# Changes to a helical minibinder against POP5

The starting design was a 64-residue minibinder, modelled with two of its helices lying across a largely helical face of POP5, a ribonuclease P/MRP protein subunit from Sarcocystidae. None of these binders was made or assayed, and all structures and binding effects are computed.

Target sequence: MVRQKSRWVIGSVVWKEDVEKNRRVFLSPSNLQEALRAAVAECWGALGTAYLASSLRVAHVGQGDGPCPLFVLQVERAYCQELLAVLKAIRELGNQRCLISVVHVGGTLRSGRRELEELIKSVFLKQLEQVQASCKP

Starting binder: SSFEANRRFFDRALSRLRGAGLSDEAFVRKLDAIHNIFSRYANREFSPESAQRAFDESMAVINQ

Computed backbone of the complex, before any changes:
Amino acid sequence: MVRQKSRWVIGSVVWKEDVEKNRRVFLSPSNLQEALRAAVAECWGALGTAYLASSLRVAHVGQGDGPCPLFVLQVERAYCQELLAVLKAIRELGNQRCLISVVHVGGTLRSGRRELEELIKSVFLKQLEQVQASCKP
Amino acid sequence: SSFEANRRFFDRALSRLRGAGLSDEAFVRKLDAIHNIFSRYANREFSPESAQRAFDESMAVINQ
């Protein structure tokens, strides 16, 4: 018997740059789950919601003051493409404008660790360049 | 330089994270936490000393 396979999606929320930090939505697994379920319903209607949303789990949401909160989702393989379309369509979470950047899609979370580490290194190096530039005349 | 110190300490923290034997979910949580720590110190203080503090705080996270 072939077991239903999961897909792991690692992404980040890229907030609009001019959003006040103290008004930014604090993402949690529960409020992200609710937002994704609403977006699924908007994109795919009741049947998509029944299948896609019921298989969707939010495994991690970043909580810090960082520039781009990371999240990790798990979904059945059969619905991964529909989930990705929903993520691409999102333009806000709560009252804050944003875009979703998908970092990794894979059959295991292990396969995404290297990609995530590489992304985080790249993001941090760019930040360091920007901070250094603002300190150097 | 501040750039090099921050880069070196960040790379070192990631190396320690890889060697910690964590589950995949714990690795992702702690990687995210370490990134936020280093980002915060770099934005507030951009110095070799702040990079050292970011590393020390990150080690506490890894060892939790």

The binder's F10, L31, H35 and F38 gathered around a hydrophobic patch formed by the target's L116, I120 and F124. At one end, binder D24 formed salt bridges with target R110 and R113. At the other, binder F3 and F46 rested near target Q132. Along one side, binder D32 hydrogen-bonded to target H60.

Each mutant was compared with the parent, meaning the best design up to that point.

## N6->Q, L14->Y, D24->E and D32->N

Per the model, N6->Q, L14->Y, D24->E and D32->N together probably lowered affinity sharply. The mutant had no reliable placement on the target. The changes lengthened the acid that had paired with target R110 and R113 and neutralized the one beside target H60, but neither could be singled out as the cause.

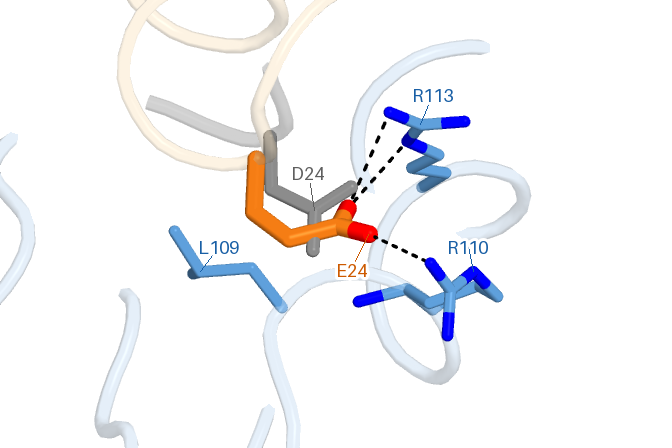
D24->E beside target L109, R110 and R113, with the old side chain gray, the new one orange and target residues blue. Each close-up shows one of several predicted models, with close polar atoms joined by dashes; the description keeps to bonds found in a majority of the models.

## R7->Y and F27->Y

Following R7->Y and F27->Y, the predicted complex was far less stable. Binder Y7 reached target K121 and F124 as well as L125, and the hydroxyl-bearing Y27 hydrogen-bonded to target E117. However, the binder shifted, its F3 leaving target E129 and Q132 and its N6 leaving target L128. The new contacts may have come at the expense of the first helix's fit.

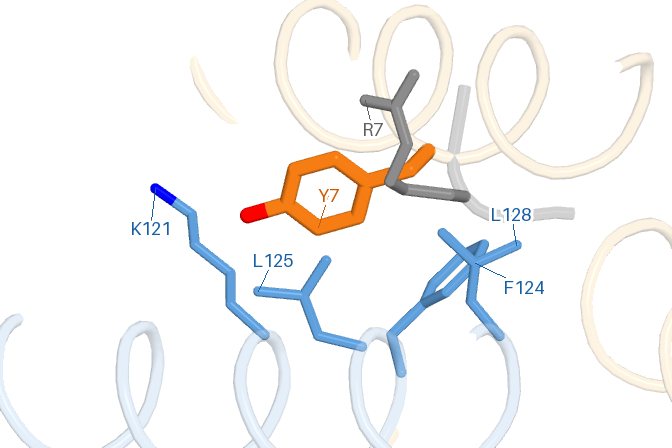
R7->Y with target K121, F124, L125 and L128.

## N6->I, F10->M, R18->G and H35->I

N6->I, F10->M, R18->G and H35->I appeared highly detrimental to predicted binding. Binder positions 6 and 35 lost target F124, and position 10 lost target I120. Glycine at 18 removed a salt bridge to target E117 and is also a poor helix former. Thinner coverage of the hydrophobic patch plausibly contributed.

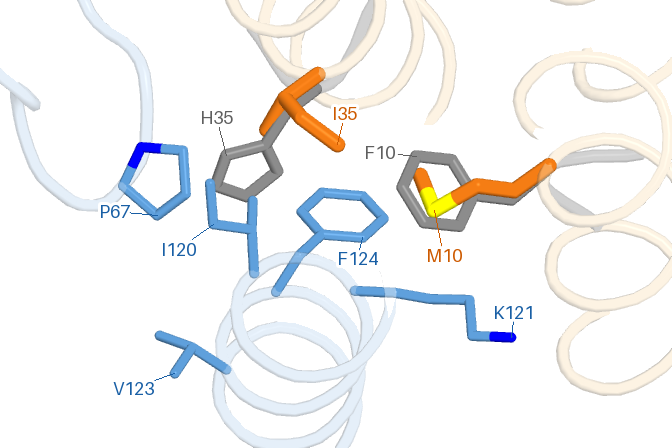
F10->M and H35->I with target P67, I120, K121, V123 and F124.

## F10->V, D24->Y, D32->N and F38->I

The model indicated that F10->V, D24->Y, D32->N and F38->I probably weakened binding greatly. It could not settle on a bound arrangement. Two rings that had lain against target F124 became smaller, branched side chains, and two interface acids lost their charge, leaving several possible causes.

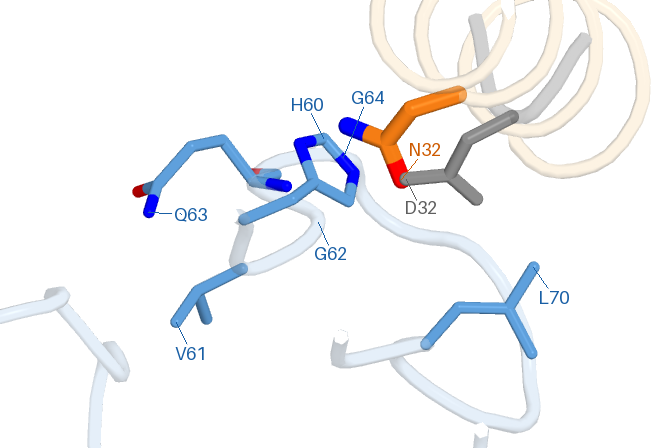
D32->N, laid onto the parent's pose, near target H60, G62, Q63 and L70.

## R7->E and L14->Y

After R7->E and L14->Y, the modelled complex was about as stable as before. Binder E7 kept its contact with target L125 and, along with binder D11, formed a salt bridge to target K121. Y14 moved from target E117 and K121 to I120, which binder F10 no longer contacted. Gains and losses may have cancelled, and the parent was retained.

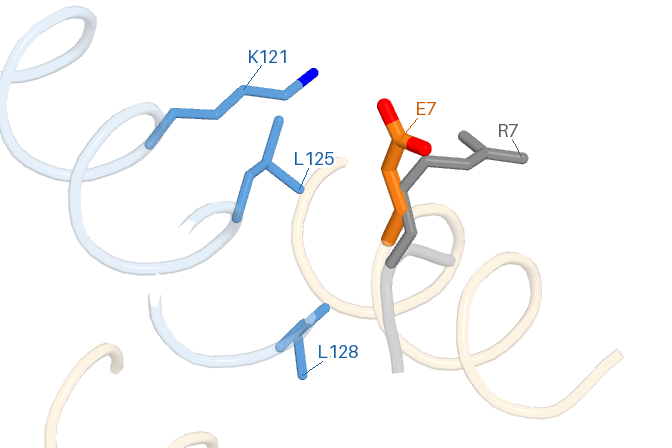
R7->E with target K121, L125 and L128.

## L14->E, L22->V, D32->F and F46->L

L14->E, L22->V, D32->F and F46->L looked very damaging to predicted binding. No dependable pose emerged. An acid at binder position 14 could have repelled target E117, and phenylalanine could not reproduce the hydrogen bond from binder D32 to target H60, though both explanations were conjecture.

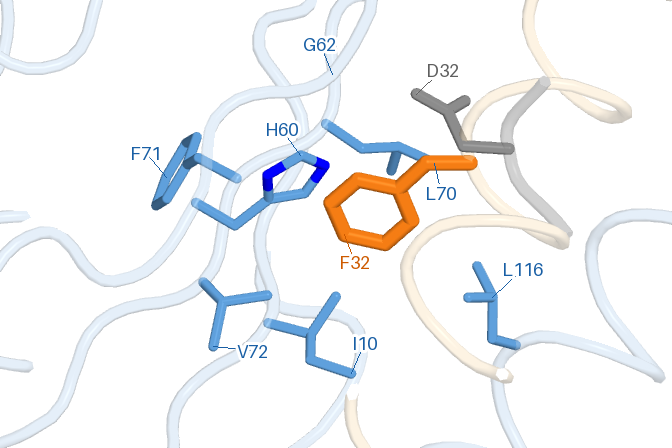
D32->F near target H60, G62, L70, V72 and L116.

## F3->Y, L14->P, L31->T and F46->L

Per the model, F3->Y, L14->P, L31->T and F46->L probably cost a great deal of affinity. The binder's position was left uncertain. Proline would be expected to disrupt the first helix, while threonine put a short, polar side chain where binder L31 had met target L116, E117 and I120.

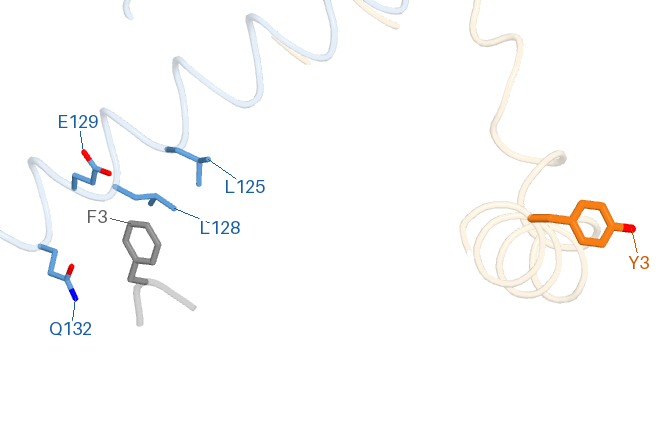
F3->Y, laid onto the parent's pose, with target L125, L128, E129 and Q132.

## L14->F, L22->A, D24->Q and V28->L

With L14->F, L22->A, D24->Q and V28->L, the computed complex was much less stable. Again there was no trustworthy pose to inspect. Glutamine lacked the charge that had suited target R110 and R113, and leucine might have crowded the spot that binder V28 occupied against target L109 and L116.

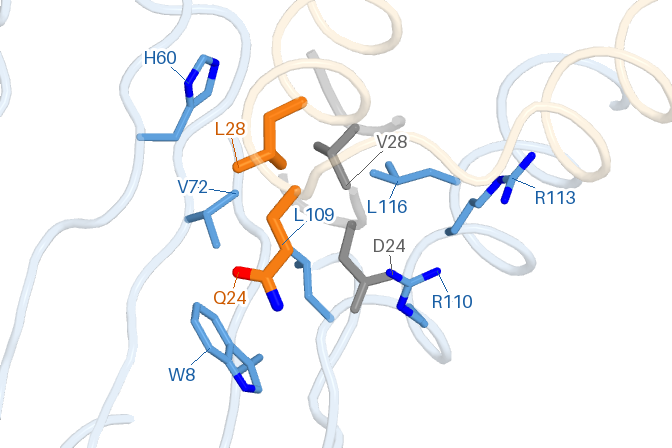
D24->Q and V28->L with target H60, V72, L109, R110, R113 and L116.

## D24->I and F27->Y

D24->I and F27->Y appeared detrimental to modelled binding. Binder I24 still lay against target L109 and R110, but the salt bridges were gone, and binder V28 lost target L116. Y27 again hydrogen-bonded to target E117. That bond apparently did not make up for removing an acid from a positively charged site.

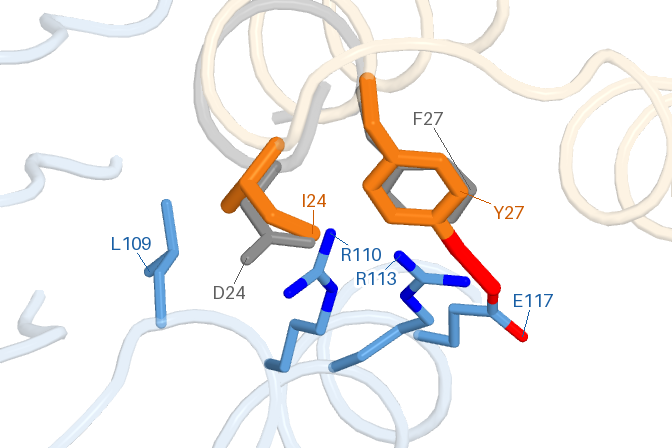
D24->I and F27->Y with target L109, R110, R113 and E117.

## F38->L and A42->Q

According to the model, F38->L and A42->Q probably lowered affinity. Binder L38 kept target F124 and added V123. The small A42 had sat just off target F124, Q127, L128 and V131, whereas Q42 only grazed V123. The pose shifted, bringing binder H35 to target C68 but taking binder F3, N6 and F10 off target E129, L128 and K121, respectively. A flat ring and a small neighbour may have allowed better seating.

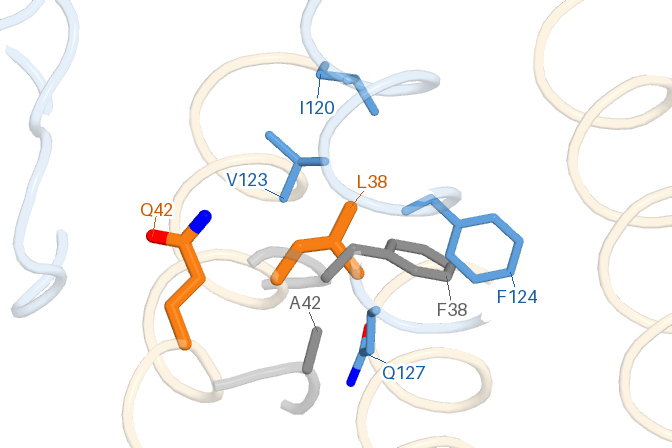
F38->L and A42->Q, with the old binder laid onto the new pose, beside target I120, V123, F124 and Q127.

## F3->Y and S23->E

Following F3->Y and S23->E, the predicted complex was more stable. The direct contacts explained little: binder Y3 kept only target L128, and E23 merely brushed target R113, though its charge could have complemented that basic region. The backbone of binder L22 gained a hydrogen bond to target R113, and binder L14 left target K121. Binder D11 paired with K121, but it had also done so in mutants that brought no improvement. Both changes were carried into the new parent.

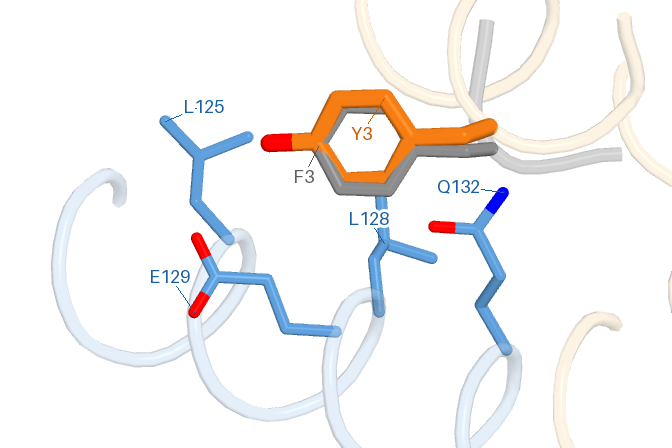
F3->Y with target L125, L128, E129 and Q132.

## N6->H, F27->E, L31->A and D32->S

N6->H, F27->E, L31->A and D32->S appeared strongly unfavourable for predicted binding. The model found no convincing way to dock this mutant. Alanine removed most of binder L31's bulk from target L116 and I120, and E27 put an acid where a ring had touched target E117. Serine also shortened binder D32, which in this parent met target H60 and the backbone of Q63.

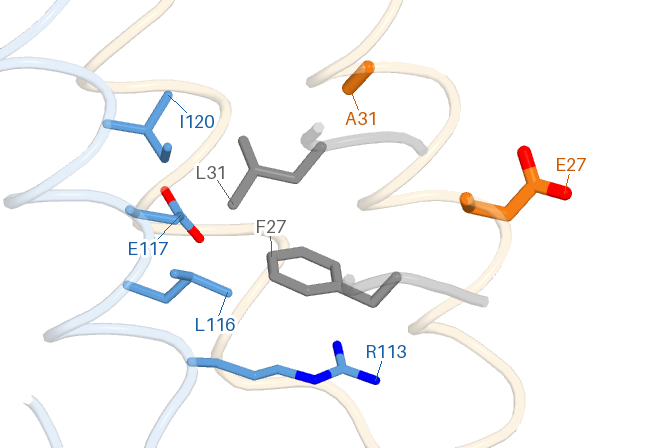
L31->A and F27->E, laid onto the parent's pose, with target R113, L116, E117 and I120.

## L14->A, R29->T, D32->Y and H35->N

Per the model, L14->A, R29->T, D32->Y and H35->N probably reduced affinity severely. Binder Y32 spread across target H60, L70, V72, L116 and I120, and T29 hydrogen-bonded to target H60, while position 14 remained peripheral. However, position 32 lost its hydrogen bond to the target's Q63 backbone, and N35 lost target V123 and F124. The broad tyrosine contact seemingly could not offset these losses.

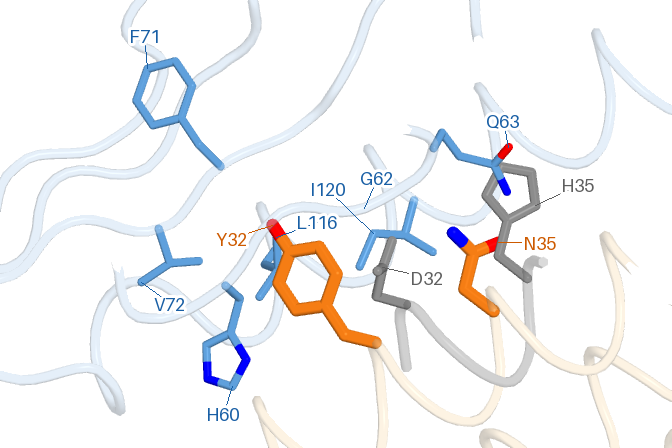
D32->Y and H35->N with target H60, G62, Q63, V72, L116 and I120.

## N6->H, R7->A, E25->I and H35->L

After N6->H, R7->A, E25->I and H35->L, the modelled complex was more stable. Binder H6 added target F124 to its contact with L128, while A7 largely withdrew from target L125. I25 exchanged a salt bridge with target R57 for nonpolar contact with target V72 and L109. L35 fitted against target P67, I120 and F124.

Binder Y3 also regained target E129 and Q132, although binder V28 lost target H60 and L109. Better hydrophobic matching was a plausible explanation, but no single change could be credited. All four joined the parent.

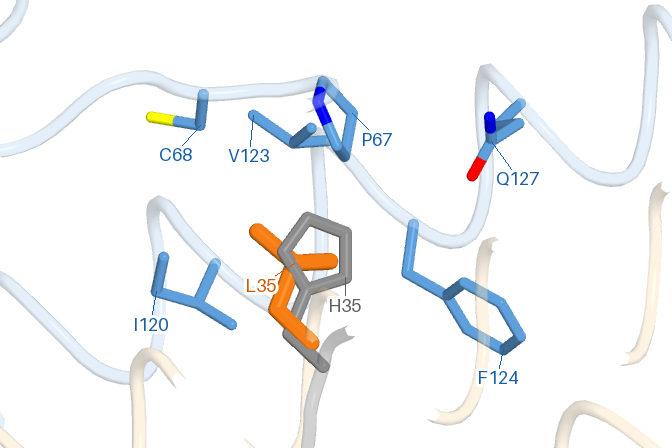
H35->L with target P67, C68, I120, V123, F124 and Q127.

## F10->S, L14->Y, F27->M and L35->V

F10->S, L14->Y, F27->M and L35->V appeared to harm predicted binding. Binder S10 kept only target F124, with Y14 taking over target I120 and K121. M27 lost target E117, the shorter V35 lost target P67, and binder L31 came away from target I120. Binder D24's salt bridge to target R113 also broke. The smaller side chains probably filled the central patch less well.

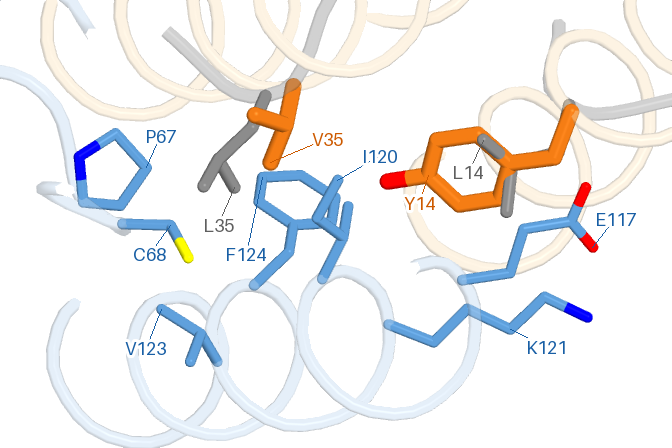
L35->V and L14->Y with target P67, E117, I120, K121 and F124.

## F27->M and N36->D

The model suggested that F27->M and N36->D probably lowered affinity. Binder M27 again touched target R113 without reaching E117. D36 traded contact with target Q63 for a hydrogen bond to the target's G66 backbone, and binder S39 lost target P67. Either the missing ring or the altered fit against this target loop could have been responsible.

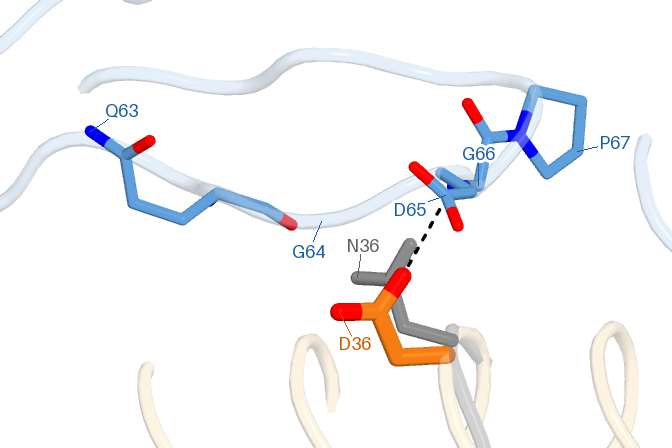
N36->D beside the target loop Q63, G64, D65, G66 and P67.

## The resulting design

The best design overall carried F3->Y, N6->H, R7->A, S23->E, E25->I and H35->L. Its predicted binding was far better than the starting design's, and its interface was modelled with confidence.

Final binder: SSYEAHARFFDRALSRLRGAGLEDIAFVRKLDAILNIFSRYANREFSPESAQRAFDESMAVINQ

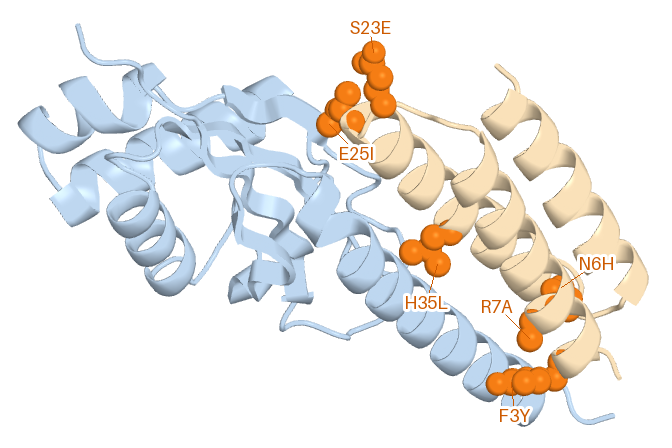
The whole final complex, with the target pale blue, the binder pale orange and side chains that differ from the start as orange spheres.

## What the predictions favor against POP5

The predictions favored a well-filled hydrophobic centre over target L116, I120 and F124, with phenylalanine at binder positions 10 and 38 and leucine at 31 and 35. Around it, the best design placed binder Y3 and H6 on target L128, I25 on target V72 and L109, F27 across target R113 and E117, and F46 on target V131 and Q132.

They also favored aspartate at binder position 24, facing target R110 and R113, and at 32, beside target H60. Every mutant replacing either had weaker predicted binding. Binder D11 and R18 supplied complementary charges for target K121 and E117.

The predictions argued against shrinking the central side chains, replacing binder F27, putting proline or glycine in the first helix, and adding contacts at the cost of shifting the pose. Because every mutant combined changes, these preferences are inferences from groups of changes rather than isolated effects.